The target was a winged helix-turn-helix transcriptional regulator from a Clostridiales bacterium.

Target sequence: MSDRKNKYGTNVLDKNEHIPQRQEGNAEPKMTPIRMINEVSRLFWEVAHERYPNDMMQNSYRLILIQLAIREGRSQLELAQSTHLKPPTISVTLQKMEADGLVVRYIDRDDMRTTRVYLTEKGRDFNRRVQSVIKAVDEIATSGMTEEETETLYKILSKIRQNLTEAKSQ

Starting nanobody, numbered sequentially along the chain: QVQLVESGGGLVQAGGSLRLSCAASGSISSIDATGWYRQAPGKQRDFLAVIYSGGSTDYADSVKGRFTISRDNAKNTAYLQMNSLKVEDTAVYYCAALILGLGPDVYWGQGTQVTVSS

Predicted starting complex, target first:
Amino acid sequence: MSDRKNKYGTNVLDKNEHIPQRQEGNAEPKMTPIRMINEVSRLFWEVAHERYPNDMMQNSYRLILIQLAIREGRSQLELAQSTHLKPPTISVTLQKMEADGLVVRYIDRDDMRTTRVYLTEKGRDFNRRVQSVIKAVDEIATSGMTEEETETLYKILSKIRQNLTEAKSQ
Amino acid sequence: QVQLVESGGGLVQAGGSLRLSCAASGSISSIDATGWYRQAPGKQRDFLAVIYSGGSTDYADSVKGRFTISRDNAKNTAYLQMNSLKVEDTAVYYCAALILGLGPDVYWGQGTQVTVSS
């Protein structure tokens, strides 16, 4: 017997329709800020995927490409640390990215135990395409927002980020 | 659109110091990180330092202890303080503004020449 279904507000309350325990006019449960952030993030990526349905648009590729945009020639260890991806995930992802022609790996001349990762021209082209899609979807998502609304949103989200970052450090 | 203007380059004797500036304009609220890079003739562009919007920094091993990256948010300007300069530090120095969010986008300055003479 699997119980995976009951989170969707199964209408158990039908039995309670005749019971005065449910107060008239009670507001719907409000979406918490974190649940709303997660919903927006999911929708953003759904819209982005519709515009660029490419299997290489996976999260692990993006995280690695961001780090390589900061500094090419990072080692696999450095990439695992900066992306917070587990070592097996980094290893498999880099192998896939190399097979897709997005990166190349070289042994470090000064440390023969270290493999350094670089973008290919195809990898740079992929970054440009991904960024173009992200910008387009961001413009859709923020359509109709004023400069004041945008600034306020950044300020609010920054406070949430800071609170969560501090909680991690303790 | 982000535009970057580097300044502070020039000729300096070995052992000397320079402070490079990178003034940003345009859509600067979306910048996640600002970095400094350099390219000597015939060489690849090298990473030097990066400062993230949250204030954390990272440095290439070759410049740790000699170079310091900082940012003045009121002026939308990043700085690279370069001390104990060596002839090997001679290069064109570039700043870059990075919008890293959901995918990397990089805006480069035009570069400033630093020449270290013995």
């Amino acid at each position: 017997m699997s119980d995976r279904k009951n989170k969707y507000g199964t209408n158990v309350l039908d039995k309670n329709e005749h019971i005065p325990q449910r107060q008239e006019g009670n507001a719907e449960p409000k979406m918490t800020p974190i649940r709303m952030i997660n919903e927006v993030s999911r929708l953003f990526w759904e819209v982005a995927h519709e515009r660029y349905p490419n299997d290489m648009m996976q999260n692990s590729y993006r995280l690695i490409l961001i780090q390589l945009a900061i500094r090419e020639g990072r080692s696999q260890l450095e990439l695992a640390q900066s992306t917070h991806l587990k070592p097996p995930t980094i290893s498999v992802t880099l192998q896939k990215m190399e097979a897709d022609g997005l990166v190349v790996r070289y042994i470090d001349r000064d440390d023969m135990r270290t493999t350094r990762v670089y973008l290919t021209e195809k990898g740079r082209d992929f970054n440009r395409r991904v960024q173009s899609v992200i910008k387009a979807v961001d413009e859709i998502a923020t359509s109709g927002m004023t400069e004041e609304e945008t600034e306020t949103l950044y300020k609010i989200l920054s406070k949430i980020r800071q609170n969560l970052t501090e909680a991690k450090s303790q | 659109q982000v535009q970057l203007v580097e300044s502070g380059g020039g000729l300096v004797q070995a052992g000397g110091s320079l402070r490079l500036s990178c003034a940003a304009s345009g859509s600067i609220s979306s910048i996640d990180a600002t970095g400094w890079y350099r390219q000597a003739p015939g060489k690849q562009r090298d990473f030097l330092a990066v400062i993230y919007s949250g204030g954390s920094t990272d440095y290439a091993d070759s410049v740790k202890g000699r170079f310091t990256i900082s940012r003045d948010n009121a002026k939308n300007t990043a700085y690279l303080q370069m001390n104990s300069l060596k002839v090997e530090d001679t290069a064109v120095y570039y700043c870059a503004a990075l919008i890293l969010g959901l995918g990397p986008d990089v805006y480069w300055g035009q570069g400033t020449q630093v020449t270290v003479s013995s």

All structures and binding effects here were model predictions, and experiments might show something different.

The first mutant was Leu100Trp/Pro104Tyr, in the binder's CDR3 loop. The starting design had no reliable pose, so neither old residue had contacts to describe. When we put this pair into the binder, predicted affinity for the target rose, and the mutant became the parent, the design on which further substitutions were made. Trp100 lay against the target's Ile66 and Ile70. Tyr104 rested on target Ile66, Ala69, Asn127 and Gln131, hydrogen bonding to Asn127 and, through its backbone, to Gln131. The broad rings probably covered this partly hydrophobic helical surface well, though neither could be credited alone.

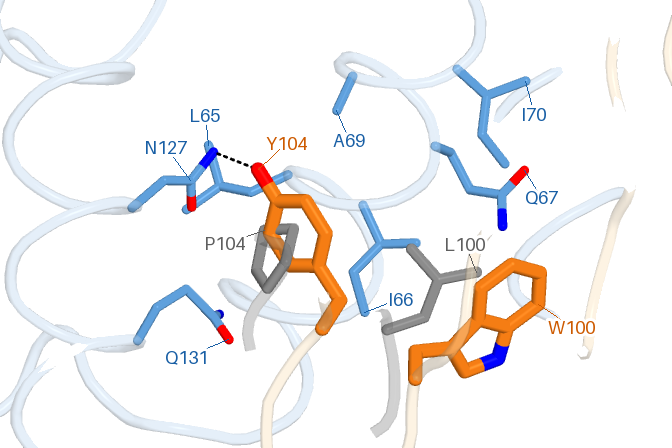
Leu100Trp/Pro104Tyr near target Ile66, Ala69, Ile70, Asn127 and Gln131, with old side chains in gray, new ones in orange and target residues in blue. These views use one predicted model apiece and draw its polar contacts as dashes; the discussion ignores those that don't recur across predictions.

Leu98Arg changed a CDR3 leucine that sat against the target's Ile70. The modelled interaction between the target and this variant suffered badly, and the parent stayed. No dependable pose remained. Isoleucine offers a charged group nothing to pair with, so arginine probably spoiled a hydrophobic contact.

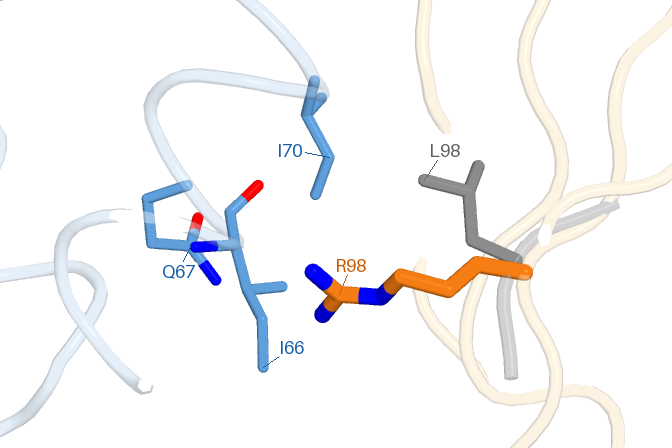
Leu98Arg laid onto the parent's pose, beside target Ile66, Gln67 and Ile70.

Gly103Asn added a side chain where CDR3 only grazed the target's Arg62, Gln131 and Ile134. After this substitution, predicted affinity was lower, and we kept the parent. The mutant could not be placed with confidence. Perhaps the neutral amide gained too little to repay the loss of glycine's backbone freedom.

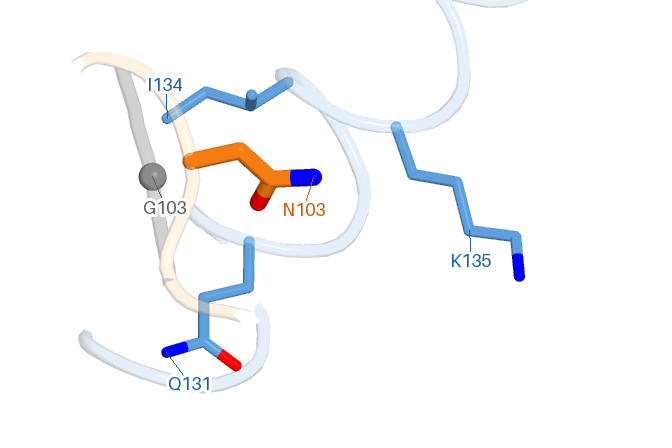
Gly103Asn with target Gln131, Ile134 and Lys135.

Ser30Val/Tyr104Asp altered two loops. In CDR1, Ser30 had brushed the target's Tyr154 and Arg161, while Tyr104 had lain across target Ile66, Ala69, Asn127 and Gln131. When we put both into the binder, predicted affinity fell sharply, and neither was kept. There was no trustworthy pose. Trading a well-packed ring for a small acid seemed the likelier cause, but this mutant could not separate the two substitutions.

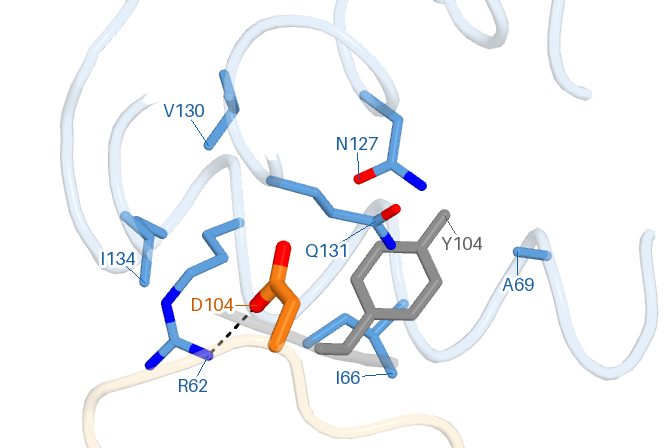
Tyr104Asp among target Ile66, Ala69, Asn127, Val130, Gln131 and Ile134.

Ser30Arg put a long, positive side chain in place of that serine, with its faint contact to target Tyr154 and Arg161. The computed interaction was essentially unaffected, so Ser30 stayed. Arg30 did form a salt bridge with the target's Glu151 and lay against Tyr154. At the rim of an interface, such gains may be cancelled by the cost of shedding water and fixing a flexible side chain.

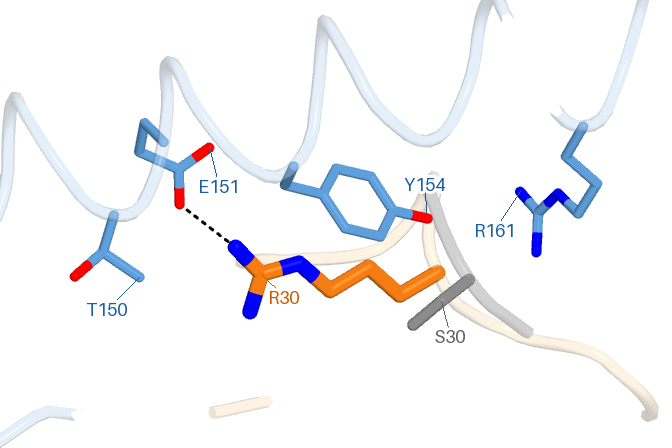
Ser30Arg near target Thr150, Glu151, Tyr154 and Arg161.

Tyr52Arg replaced a CDR2 tyrosine that hydrogen bonded to the target's Gln67 and Arg74 and leaned on Ile70. After Tyr52Arg, predicted affinity was much lower, and the parent was retained. The mutant found no convincing pose. Tyrosine had offered a ring to the hydrophobic residue and a hydroxyl to the polar ones, whereas arginine probably fitted less well and may have been repelled by Arg74.

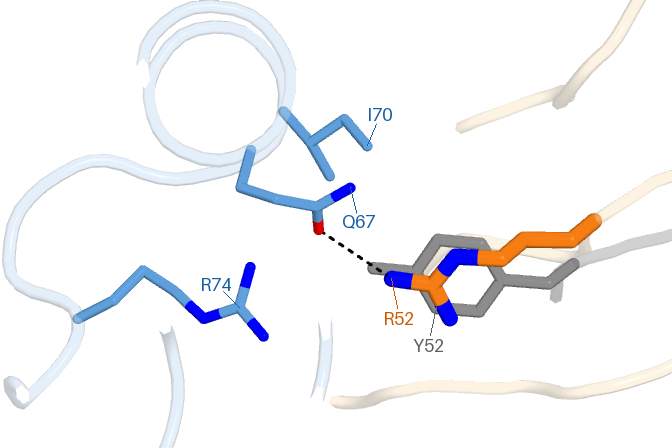
Tyr52Arg facing target Gln67, Ile70 and Arg74.

Tyr104Pro restored the starting proline while keeping Trp100, removing the residue that touched target Ile66, Ala69, Asn127 and Gln131. When we put proline back, predicted affinity fell, so Tyr104 stayed. The pose became uncertain again, which showed that Trp100 was not enough by itself. Proline has neither an aromatic ring nor a backbone NH to donate a hydrogen bond, and either lack could have mattered.

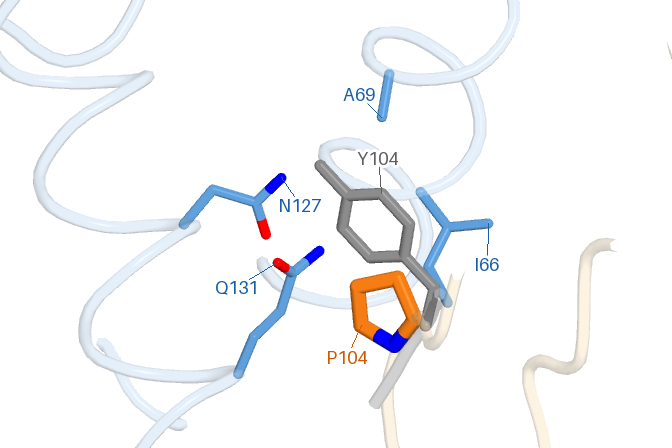
Tyr104Pro beside target Ile66, Ala69, Asn127 and Gln131.

Gly103Asp returned to the glycine that lightly touched target Arg62, Gln131 and Ile134. The predicted interaction benefited greatly, and this mutant became the parent. Asp103 settled against Gln131 and Ile134, and its neighbours adjusted. The binder's Asp105 gained a hydrogen bond to target Gln131. Tyr104 picked up target Leu65, stopped packing on Gln131, and now bonded to Asn127 through its backbone instead of its side chain. Since the similarly sized asparagine had done harm, filling space was an unlikely explanation. The negative charge may have suited a site near the target's Arg62, although no salt bridge appeared.

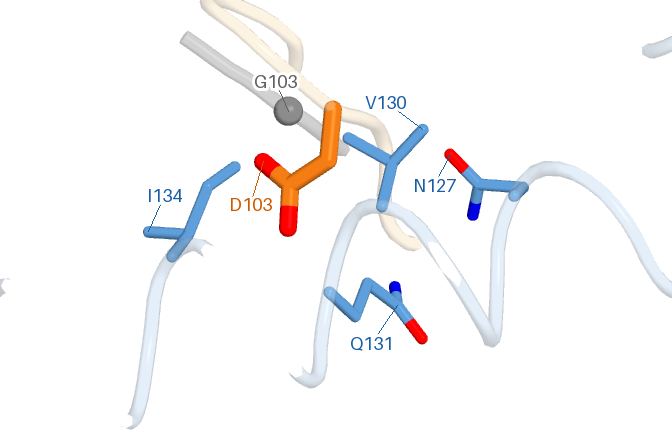
Gly103Asp with target Asn127, Val130, Gln131 and Ile134.

Tyr104Ala cut the tyrosine back to a methyl group. In the new parent, it had covered target Leu65, Ile66, Ala69 and Asn127, with backbone hydrogen bonds to Asn127 and Gln131. After Tyr104Ala, computed affinity was far lower, and the substitution was dropped. No reliable pose survived. Alanine could in principle make the same backbone bonds, so the side chain was probably needed to hold the loop there.

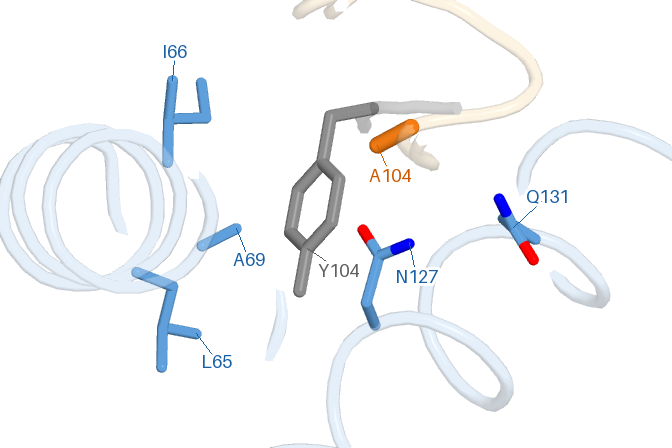
Tyr104Ala laid onto the parent's pose, with target Leu65, Ile66, Ala69, Asn127 and Gln131.

Leu102Asn changed the CDR3 leucine that nestled against the target's Phe44, Trp45 and Ile134. When we put asparagine there, predicted affinity fell steeply, and the parent stood. The binder no longer had a well-defined position on the target. Asparagine is close to leucine in shape, but its amide must give up water to enter such a hydrophobic patch, probably with little in return.

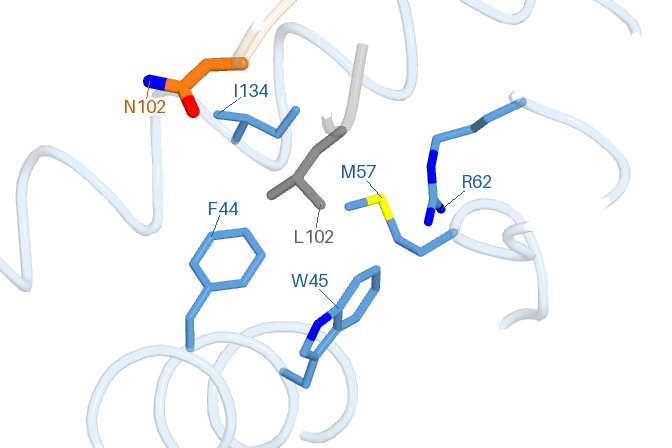
Leu102Asn laid onto the parent's pose, near target Phe44, Trp45, Met57, Arg62 and Ile134.

Tyr52Glu/Tyr104Phe changed two tyrosines together. Tyr52 had engaged target Gln67, Ile70 and Arg74, and Tyr104 had packed on target Leu65, Ile66, Ala69 and Asn127. The modelled interaction suffered severely, and both tyrosines stayed. No credible pose emerged. Glutamate might have paired with Arg74, but it had no ring to lay on Ile70. With two substitutions at once, the loss could not be assigned to either.

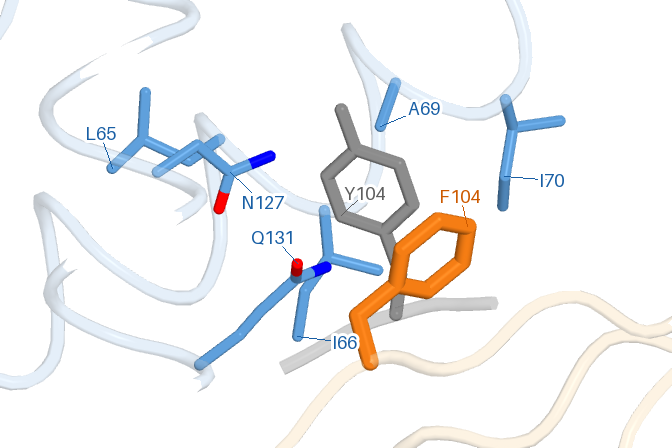
Tyr104Phe from the double mutant, with target Leu65, Ile66, Ala69, Ile70, Asn127 and Gln131.

Tyr104Phe alone removed just the hydroxyl from the ring lying on target Leu65, Ile66, Ala69 and Asn127. After this substitution, predicted affinity was much lower, and the parent remained. The pose was again unreliable, so phenylalanine could have accounted for the double mutant's loss, leaving the effect of Glu52 unknown. The contacts did not explain this result, because Tyr104's hydrogen bonds in this parent came from its backbone.

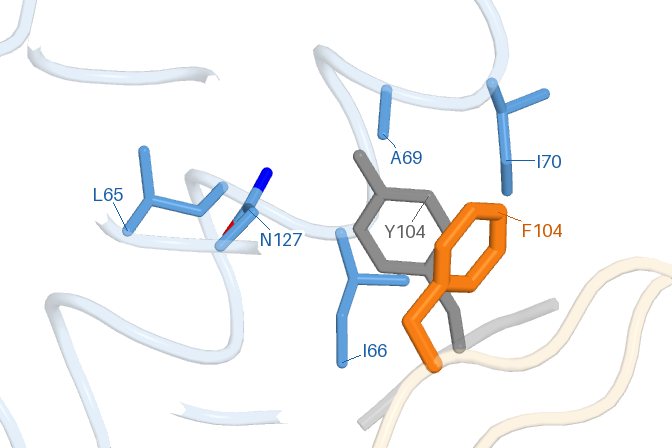
Tyr104Phe beside target Leu65, Ile66, Ala69, Ile70 and Asn127.

Ser29Gln lengthened a CDR1 residue that just reached the target's Arg161. When we put glutamine there, predicted affinity held about level, and we kept the serine. Gln29 made no lasting contact with the target. Like its neighbour at position 30, it probably lay too far out on the edge to matter much.

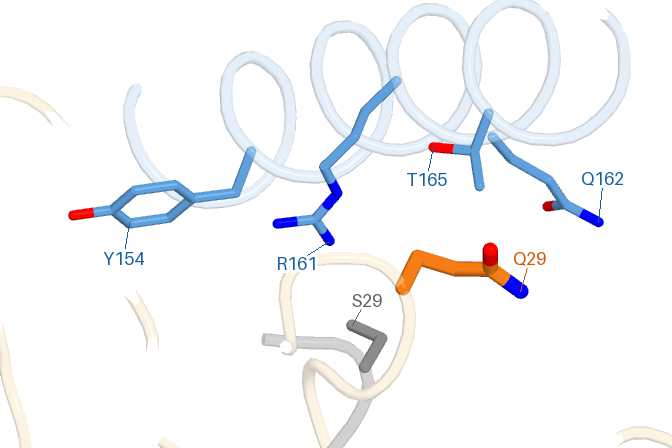
Ser29Gln near target Tyr154, Arg161, Gln162 and Thr165.

Leu98Phe placed a ring at the CDR3 position where leucine now touched the target's Ala69 and Ile70. The predicted interaction benefited, and the mutant became the parent. Phe98 kept the same partners, and the binder's Tyr52 gained packing against target Gln67. A larger hydrophobic side chain probably filled this spot more snugly, a reading that also fitted the poor showing of arginine here.

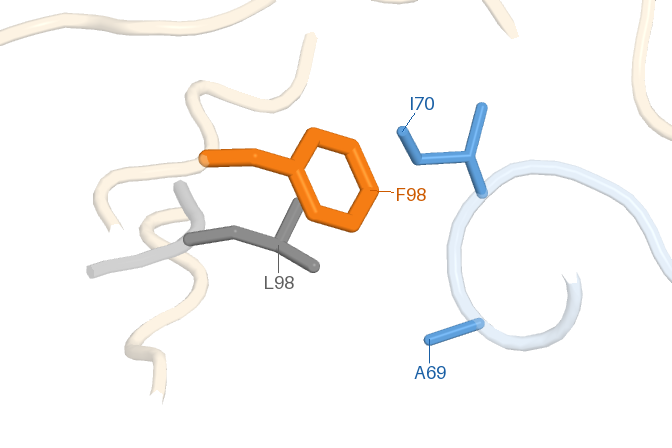
Leu98Phe against target Ala69 and Ile70.

Leu102Gln tried a longer amide in place of the leucine on target Phe44, Trp45 and Ile134. After Leu102Gln, predicted affinity was far lower, so Leu102 stayed. This time a pose remained, but Gln102 had no stable contact in it. The binder's Phe98, Trp100 and Tyr104 picked up target Ile66, Leu63 and Arg62, respectively, while Tyr52 lost its packing on target Gln67 and Ile70, and Asp103 its packing on Gln131. Together with the asparagine result, this suggested that a nonpolar residue here anchored the loop.

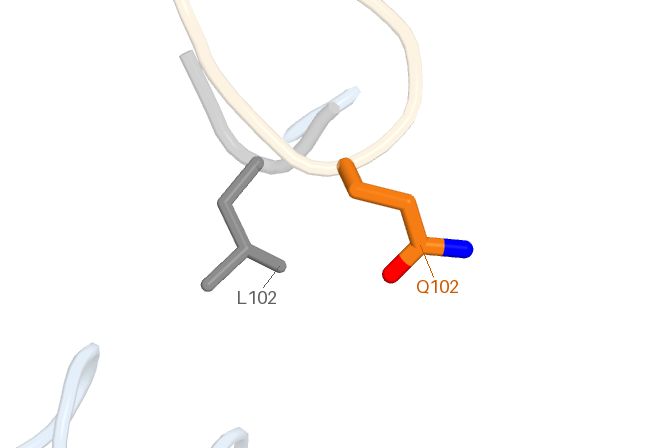
Leu102Gln with the parent laid onto the mutant's pose, and no target residue near enough to draw.

Tyr59Arg changed a CDR2 residue whose backbone hydrogen bonded to the target's Arg71. When we put arginine there, computed affinity held roughly steady, and the parent was kept. Arg59 only skimmed Arg71. The tyrosine side chain had apparently contributed little, and the backbone bond seemed dispensable too.

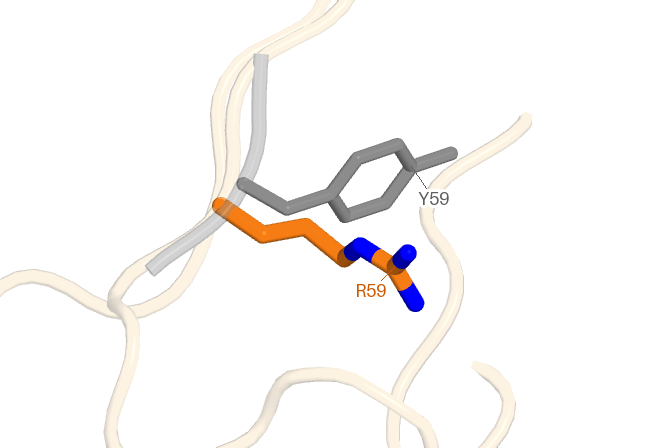
Tyr59Arg, with no target residue close enough to be shown.

Gly101Ala added a methyl group to a CDR3 glycine whose backbone hydrogen bonded to the target's Arg62. The predicted interaction suffered heavily, and Gly101 stayed. Ala101 made no persistent contact, and Tyr104 lost its backbone bond to target Asn127. Glycine can adopt backbone angles that are costly for other residues, so the methyl may have distorted the loop, with effects reaching several positions along.

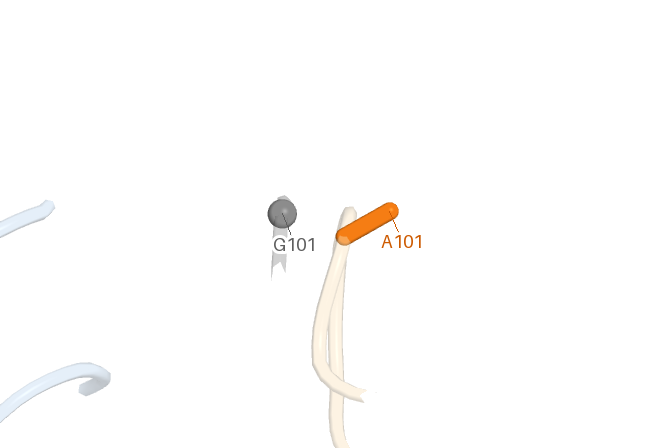
Gly101Ala, with no target residue within drawing range.

The best design overall was Leu98Phe/Leu100Trp/Gly103Asp/Pro104Tyr. Its predicted binding was far better than that of the starting nanobody, although confidence in the modelled interface was only moderate.

Final sequence: QVQLVESGGGLVQAGGSLRLSCAASGSISSIDATGWYRQAPGKQRDFLAVIYSGGSTDYADSVKGRFTISRDNAKNTAYLQMNSLKVEDTAVYYCAAFIWGLDYDVYWGQGTQVTVSS

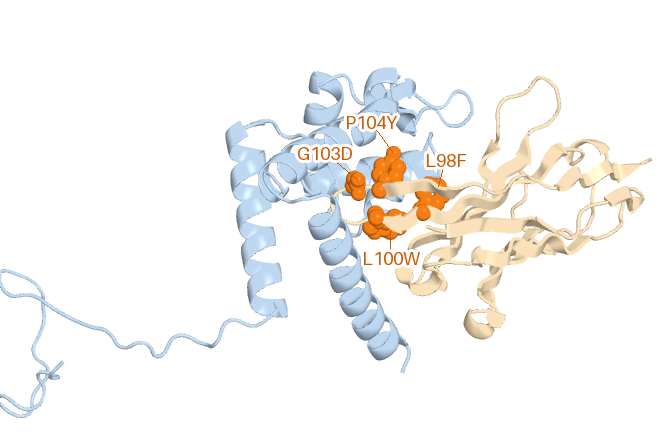
The whole final complex, with the target in pale blue, the binder in pale orange and the side chains that differ from the start as orange spheres.

Taken together, the predictions favored a binder that covered the target's helical surface at Ile66, Ala69 and Ile70 with aromatic side chains. In CDR3, that meant phenylalanine at 98, tyrosine specifically at 104, and tryptophan at 100, though the tryptophan's own contribution was never isolated. They also favored a nonpolar leucine at 102 against target Phe44, Trp45 and Ile134, glycine at 101 with its backbone bonded to target Arg62, and aspartate at 103, which joined the binder's Asp105 in hydrogen bonding to target Gln131.

Outside CDR3, the predictions favored keeping Tyr52 to span target Gln67, Ile70 and Arg74. The model also showed the binder's Tyr37, Phe47 and Val50 gathered around target Ile70, and its Asp58 forming salt bridges with target Arg71 and Arg74, but these residues were never varied. Binder positions 29, 30 and 59 tolerated the single substitutions tried without gaining from them. What the predictions argued against was arginine at 52 or 98, an amide at 102 or 103, even a methyl at 101, and any of the replacements tried for Tyr104, including the loss of its hydroxyl alone.